# Fitting a nanobody to the helical face of a transcriptional regulator

The surface this nanobody covered was a patch of helices and flanking loops on its target, a transcriptional regulator from Cyanobacteriota.

Target sequence: MKEMKMPTSDSYRESLIESLKDAEHAGGFIGAILEEKDPEPALLRNAIRKVIEARIRMNALSESAKEHHEKLDKMLTESGGSEIYCLVELLEALGFKLEITVADPEWSADSESTDFGESELSPEPANL

Starting nanobody: QVQLVESGGGLVQAGDSLRLSCAASGRTSGVFLMGWFRQAPGKERERVASIITFSGRTDYADSVKGRFTISRDNAKRTLYLQMNTLKPEDTAVYYCAADYAMIRDYWGQGTQVTVSS

Modelled complex:
């Protein structure tokens, strides 16, 4: 059978990118890609590009995010992110799970913890 | 490499139901978008339904909304298309397809669905 590219209808590809405008869904997308055990070299780079495309369509890509993406995209093009996947594998072997979640704007450490000098996530000074 | 094998096609009467299956094997963890496509004789291939594998979000062509349902069983690595209230215009070769992270597409060999009036 002759190999045929999956037809690109406007609704097909648009459905994926449109879904990535949801920040929680975008985080889940990246997380699923990082769980890939034997990724093809371009997998992570292309996934990040789609998340970035969604932010661009929302006019919601900050200058900082653009700069970080440009640096990361070059590195991923050269390496495929092997060190990132190695870290994920190590964390899983140590019993941790890497999850990508939306930062909560109302969950600002600056507004809750700066007056007392410790966050609720820090160990107490007397015992770690 | 992802391999896709369709089954469940056949000859049915208008108004009947039919369920297509697509067994996926190989390196399927990088597949985040799957779909069913069809091609009738003399026509271009068209999308029937698609599903985003990690969220379950689905999308359908207008011509099949309300009659067809796409679903997936992650554990069995199988994509389904439930086709209800079939019409003669649904006659086509149905293809399973997988988009591996927008890098490349994989296609099954197709299964014939024929709906007689």
């Amino acid at each position: 059978m002759k190999e045929m590219k999956m037809p690109t209808s406007d609704s097909y590809r648009e459905s994926l990118i449109e879904s990535l405008k949801d920040a929680e869904h975008a985080g889940g997308f990246i997380g699923a890609i990082l769980e890939e055990k034997d990724p093809e070299p371009a997998l992570l780079r292309n996934a990040i590009r789609k998340v970035i495309e969604a932010r661009i369509r929302m006019n919601a890509l900050s200058e900082s995010a653009k700069e970080h993406h440009e640096k990361l995209d070059k590195m991923l093009t050269e390496s495929g992110g092997s060190e990132i996947y190695c870290l994920v594998e190590l964390l899983e072997a140590l019993g941790f799970k890497l999850e990508i979640t939306v930062a909560d704007p109302e969950w600002s450490a600056d507004s809750e913890s700066t007056d007392f000098g410790e966050s609720e996530l820090s160990p107490e000074p007397a015992n770690l | 490499q992802v391999q896709l094998v369709e089954s469940g096609g056949g000859l049915v009467q208008a108004g009947d139901s039919l369920r297509l299956s697509c067994a996926a094997s190989g390196r399927t963890s990088g597949v985040f978008l799957m779909g069913w496509f069809r091609q009738a004789p003399g026509k271009e291939r068209e999308r029937v339904a698609s599903i985003i594998t990690f969220s379950g979000r689905t999308d359908y062509a207008d011509s099949v909304k309300g009659r067809f349902t796409i679903s997936r069983d992650n554990a069995k690595r199988t994509l389904y298309l439930q086709m209800n209230t079939l019409k003669p215009e649904d006659t086509a070769v149905y293809y399973c397809a997988a988009d591996y992270a927008m890098i490349r597409d994989y296609w099954g060999q197709g299964t014939q669905v024929t709906v007689s009036s």

Every structure and binding verdict here came from computation, with no experimental measurement behind it. A script chose the swaps and applied them to the running best, initially the starting nanobody. Residues are numbered sequentially along each chain, without an antibody numbering scheme.

## Tryptophan in place of Leu33, leucine in place of Met102

The starting nanobody had no reliable pose, so Leu33 in its CDR1 loop and Met102 in CDR3 had no assignable partners. Tryptophan and leucine were modeled there together, and they appeared to leave binding about the same. The pose remained uncertain, offering no explanation, and neither swap was kept.

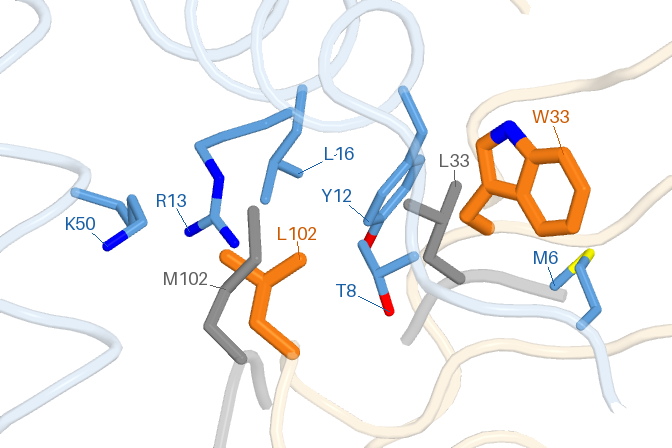
Tryptophan in place of Leu33 and leucine in place of Met102, with old side chains gray, new ones orange and target residues, including Tyr12, Leu16 and Lys50, blue. Throughout, dashed lines are the polar contacts of just the one model drawn; only those that persist from model to model count as bonds in the text.

## Alanine in place of Phe32

Phe32 in CDR1 likewise had no known contacts. In the alanine variant, the binder's predicted hold was essentially unchanged. Ala32 rested against the target's Phe29, but that brought no clear advantage, and the starting design stayed.

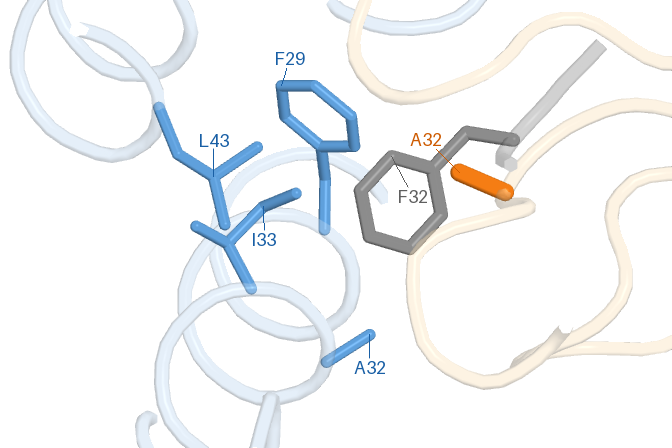
Alanine in place of Phe32, with target Phe29, Ala32, Ile33 and Leu43.

## Aspartate in place of Ser29

Ser29, also in CDR1, could not be placed against the target either. With aspartate there, the nanobody ranked above the running best as a predicted binder and replaced it. Asp29 only grazed the target's Glu36, another acid, so its contacts did not explain the gain.

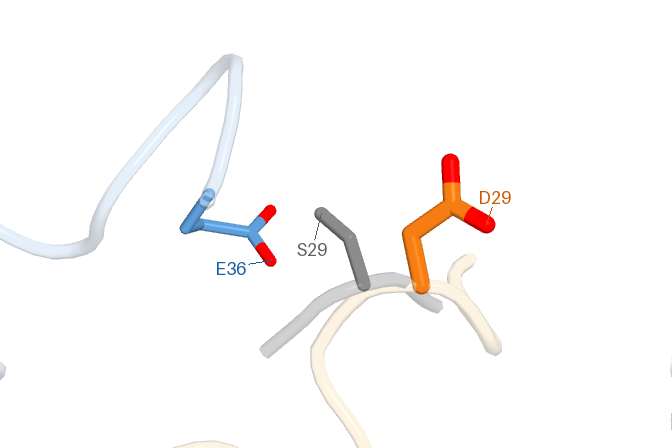
Aspartate in place of Ser29, with target Glu36.

## Lysine in place of Ala101

Ala101 in CDR3 sat against the target's Glu40. When lysine was introduced, predicted binding weakened, and the swap was dropped. Opposite charges might have attracted, but no dependable pose emerged. Perhaps the long side chain lacked room.

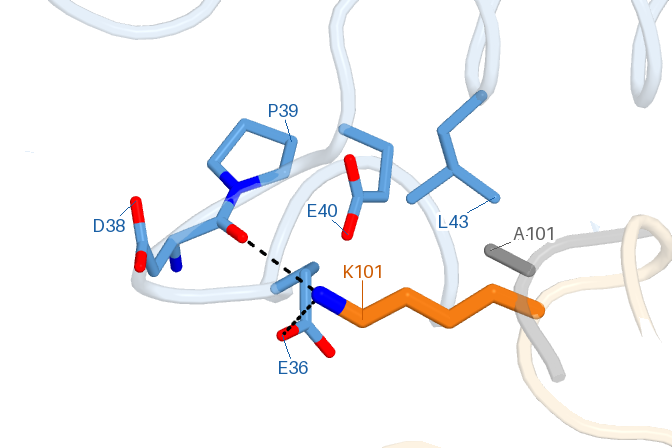
Lysine in place of Ala101, with target Glu36, Asp38 and Glu40.

## Asparagine in place of Arg57

Arg57 in CDR2 lay against the target's Asp22 and His25, forming a salt bridge with the aspartate. What asparagine did was reduce predicted binding, so arginine stayed. The pose became uncertain, plausibly because a short, neutral amide could not replace that charge pair.

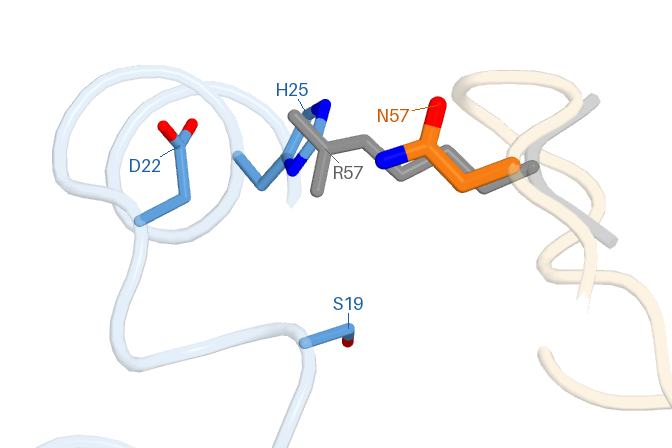
Asparagine in place of Arg57, with target Ser19, Asp22 and His25.

## Phenylalanine in place of Met102

In the running best, Met102 touched the target's Leu16, Phe29 and Lys50. Phenylalanine was modeled here, and it appeared to enhance binding greatly, making this the running best.

The ring kept those partners and added Ile33, Leu43, Asn46 and Ala47, probably filling a largely hydrophobic pocket between helices better than flexible methionine. Elsewhere, the binder's Leu33, Ser50 and Asp59 gained contacts with target Leu16, Tyr12 and Ser15, respectively, while its Phe32 left target Ala32.

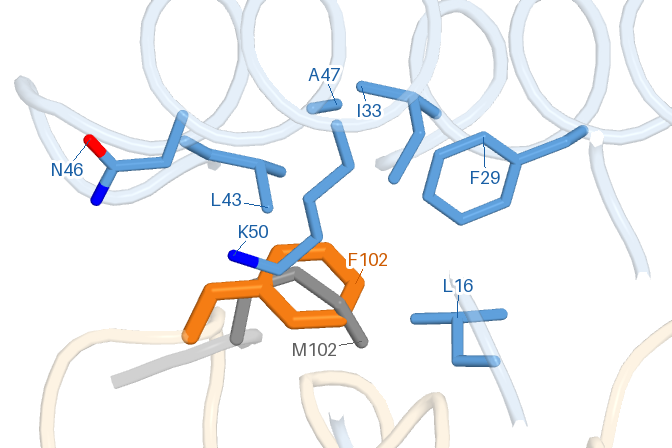
Phenylalanine in place of Met102, with target Leu16, Phe29, Leu43 and Lys50.

## Tyrosine in place of Phe32, asparagine in place of Ser50

Phe32 leaned on the target's Ile33 and Leu43, and Ser50 in CDR2 on its Tyr12. In the variant with tyrosine and asparagine, the predicted hold was stronger, and both were carried forward.

Each kept its packing and added a hydrogen bond, Tyr32 to target Glu36 and Asn50 to target Ser15. The binder's Asp105 also reached target Tyr12, though Phe102 lost target Ile33. Either new bond could have contributed to the gain.

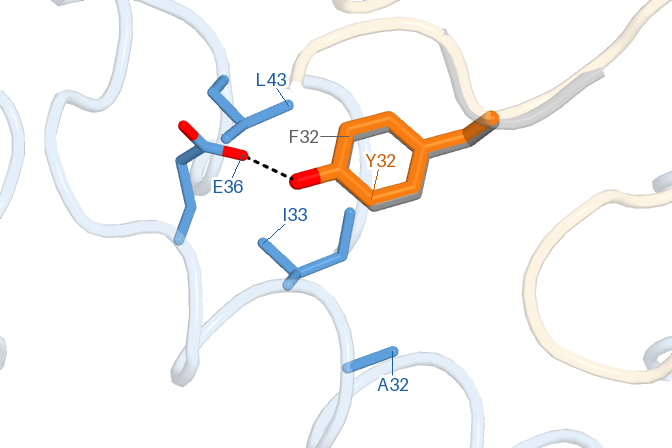
Tyrosine in place of Phe32, with target Ile33, Glu36 and Leu43.

## Isoleucine in place of Phe54, serine in place of Asp59

In CDR2, Phe54 covered the target's His25, Gly28, Phe29 and Ala32, while Asp59 hydrogen-bonded to its Ser15. With isoleucine and serine, the nanobody ranked far below the running best in predicted binding and was discarded. No reliable pose remained. A flat ring may suit the shallow surface over glycine and alanine, but losing the aspartate could also have mattered.

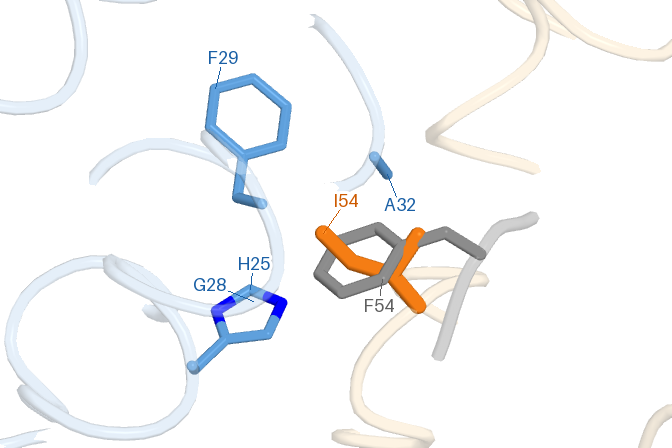
Isoleucine in place of Phe54, with target His25, Gly28, Phe29 and Ala32.

## Alanine in place of Ser55

Ser55 in CDR2 made a hydrogen bond to the target's His25. Once alanine was introduced, computed binding weakened, so serine stayed. Ala55 merely brushed the histidine, and although the binder's Ile52 now packed against it, that apparently did not repay the missing hydroxyl.

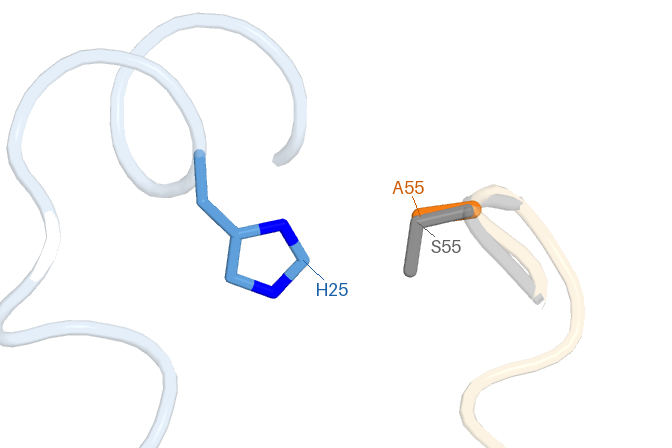
Alanine in place of Ser55, with target His25.

## Glutamine in place of Ile52, glutamate in place of Asp99

Ile52 in CDR2 touched target Leu16, while Asp99 in CDR3 met target Tyr12 and formed a salt bridge with Arg13. The effect of glutamine and glutamate was to cut predicted binding sharply, and both were dropped.

Gln52 kept its packing and hydrogen-bonded to target Ser19 and His25, and Glu99 kept the bridge but left Tyr12. The binder's Ser55 and Asp59 lost their hydrogen bonds, suggesting that the new contacts came at the expense of established ones.

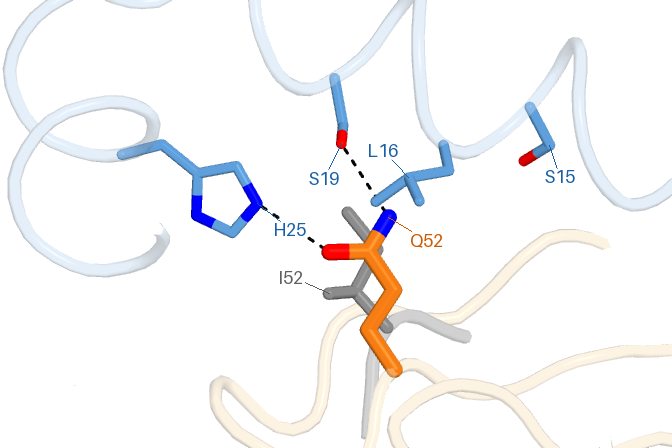
Glutamine in place of Ile52, with target Leu16, Ser19 and His25.

## Serine in place of Asp29, asparagine in place of Gly30

Both CDR1 residues only skimmed the target's Glu36. The original serine was modeled back at 29 with asparagine at 30, and the pair appeared to enhance binding, giving a new running best.

Ser29 stayed peripheral, but Asn30 nestled against target Glu36, Pro39 and Glu40. Its backbone hydrogen-bonded to Glu36, and it also bonded to the backbones of Asp38 and Glu40. This grip on the acidic loop probably helped, as might removing a nearby negative charge.

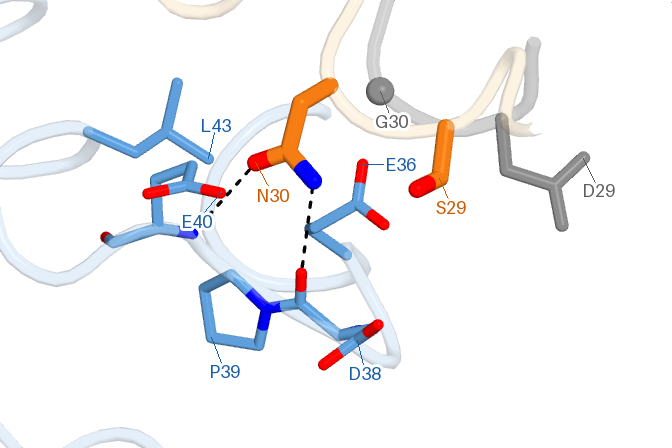
Serine in place of Asp29 and asparagine in place of Gly30, with target Glu36, Asp38, Pro39 and Glu40.

## Lysine in place of Arg27, glutamate in place of Leu33

Arg27 in CDR1 formed salt bridges with target Asp38 and Glu40 and bonded to the Asp38 backbone. Leu33 touched target Tyr12, Arg13 and Leu16. In the lysine and glutamate variant, the predicted hold was weaker, and neither was kept.

Lys27 preserved the bridges without the backbone bond, and Glu33 retained only Tyr12. The lost bond, a charge on a partly greasy surface, or both may have been responsible.

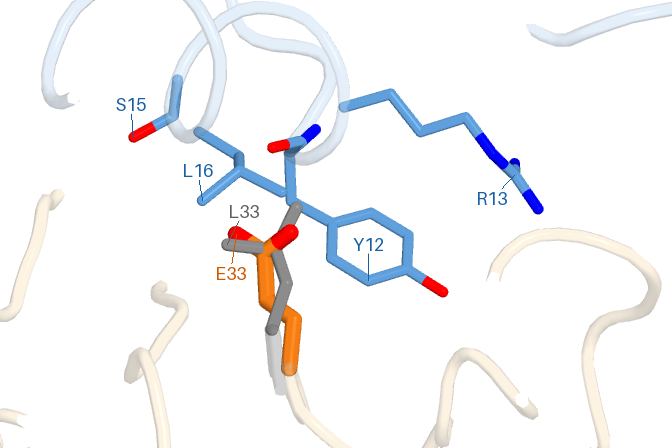
Glutamate in place of Leu33, with target Tyr12, Arg13 and Leu16.

## Threonine in place of Tyr32, tyrosine in place of Phe102

Tyr32 lay on target Ala32, Ile33 and Leu43 and bonded to Glu36, while Phe102 occupied the pocket between helices. With threonine and tyrosine, the nanobody was predicted to rank below the running best and was set aside.

Thr32 scarcely reached target Ile33, Tyr102 lost target Leu43, and the binder's Asn30 lost its backbone bond to Glu36. Shrinking one side chain and adding a hydroxyl to the other could each have hurt.

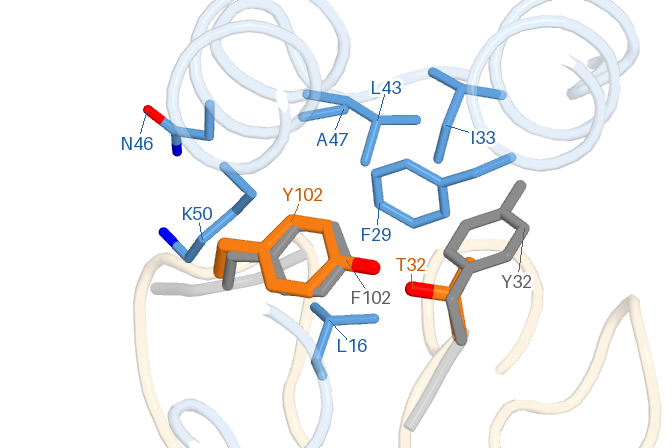
Threonine in place of Tyr32 and tyrosine in place of Phe102, with target Leu16, Phe29, Ile33 and Leu43.

## Aspartate in place of Tyr32

Here Tyr32, with its hydrophobic packing and bond to target Glu36, was changed alone. When aspartate was introduced, predicted binding fell steeply, so tyrosine stayed. The pose shifted, leaving Asp32 in glancing contact with target Leu16 and Phe29 and loosening the binder's Asn30. A short acid probably suited neither the nonpolar patch nor the neighboring glutamate.

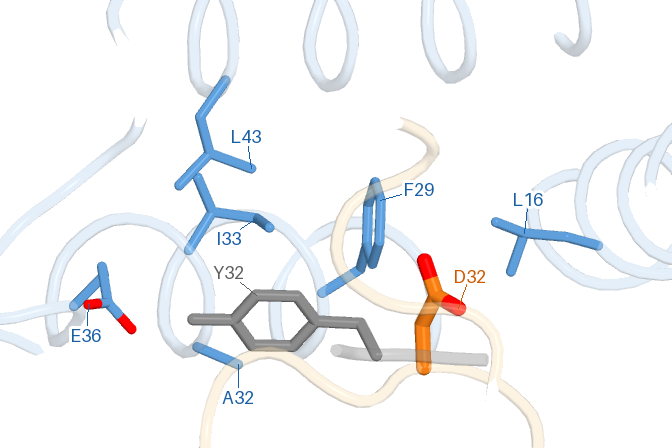
Aspartate in place of Tyr32, with target Phe29, Ile33, Glu36 and Leu43.

## Isoleucine in place of Asn30, glycine in place of Tyr32

Asn30 held the target's acidic loop and Tyr32 the adjoining helical surface. What isoleucine and glycine did was greatly reduce modeled binding, and both were rejected. In a shifted pose, Ile30 found no lasting partner and Gly32 hardly met target Leu16. The binder's Val31 settled onto target Phe29 and Ile33, apparently too little to replace the amide and ring.

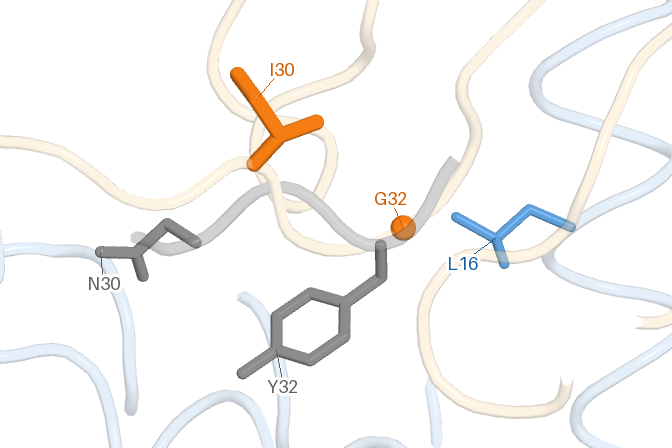
Isoleucine in place of Asn30 and glycine in place of Tyr32, with target Leu16 and the old binder laid onto the new pose.

## Asparagine in place of Ser29, threonine in place of Asn50

Ser29 lightly touched target Glu36 and Asp38, while Asn50 met target Tyr12 and bonded to Ser15. Asparagine and threonine were modeled together, appeared to impair binding, and were dropped. Thr50 kept the same partners. Asn29 gained a hydrogen bond to Glu36 as neighboring Asn30 lost its own, hinting at competition for that glutamate.

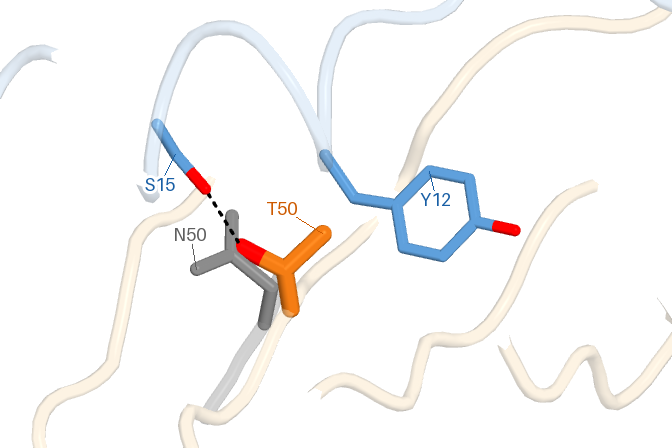
Threonine in place of Asn50, with target Tyr12 and Ser15.

## Threonine in place of Ile52, tryptophan in place of Ala98

Ile52 rested on target Leu16 and His25, and Ala98 in CDR3 just reached target Tyr12. In the threonine and tryptophan variant, the predicted hold was about the same, so the running best stood. Both newcomers only grazed those partners, and Phe102 lost target Ala47. The two positions seemed fairly tolerant, although opposing effects could have canceled.

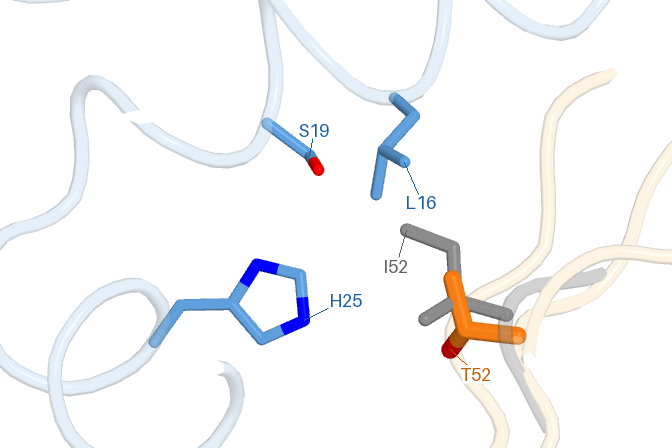
Threonine in place of Ile52, with target Leu16, Ser19 and His25.

## The resulting nanobody

The overall best carried asparagine in place of Gly30, tyrosine in place of Phe32, asparagine in place of Ser50 and phenylalanine in place of Met102. It was predicted to bind far better than the start, with a confidently modeled interface.

Final sequence: QVQLVESGGGLVQAGDSLRLSCAASGRTSNVYLMGWFRQAPGKERERVANIITFSGRTDYADSVKGRFTISRDNAKRTLYLQMNTLKPEDTAVYYCAADYAFIRDYWGQGTQVTVSS

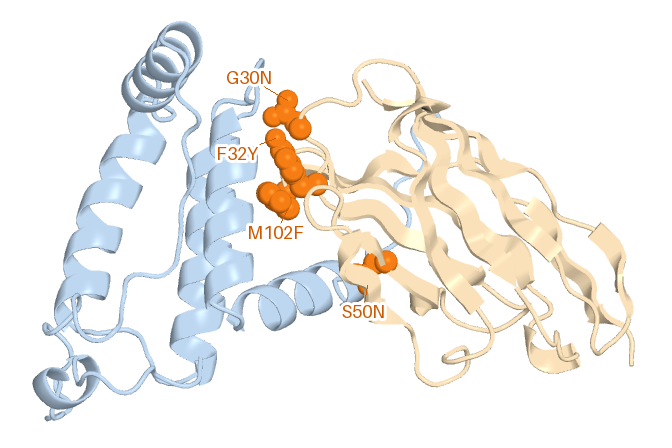
The whole final complex, with the target pale blue, the binder pale orange and side chains that differ from the start as orange spheres.

## What this target wants from a binder

The predictions favored aromatic rings on the target's hydrophobic helical surface. The clearest case was phenylalanine at binder position 102, among target Leu16, Phe29 and Leu43. Tyrosine at 32 combined packing with a bond to target Glu36, and phenylalanine at 54 probably mattered too, though it was never changed alone.

Around those rings, they favored well-placed polar groups: arginine at 57 for target Asp22, serine at 55 for target His25 and, on the evidence of paired swaps, asparagines at 30 and 50 for the acidic loop and target Ser15. The binder's Arg27 and Asp99 supplied complementary charges, while its Leu33 and framework residues Phe37 and Arg47 surrounded target Tyr12.

The predictions argued against lysine at 101, aspartate at 32 and, less certainly, other small replacements for Tyr32 or an acid at 33. They also disfavored variants that gained hydrogen bonds while breaking those their neighbors already made.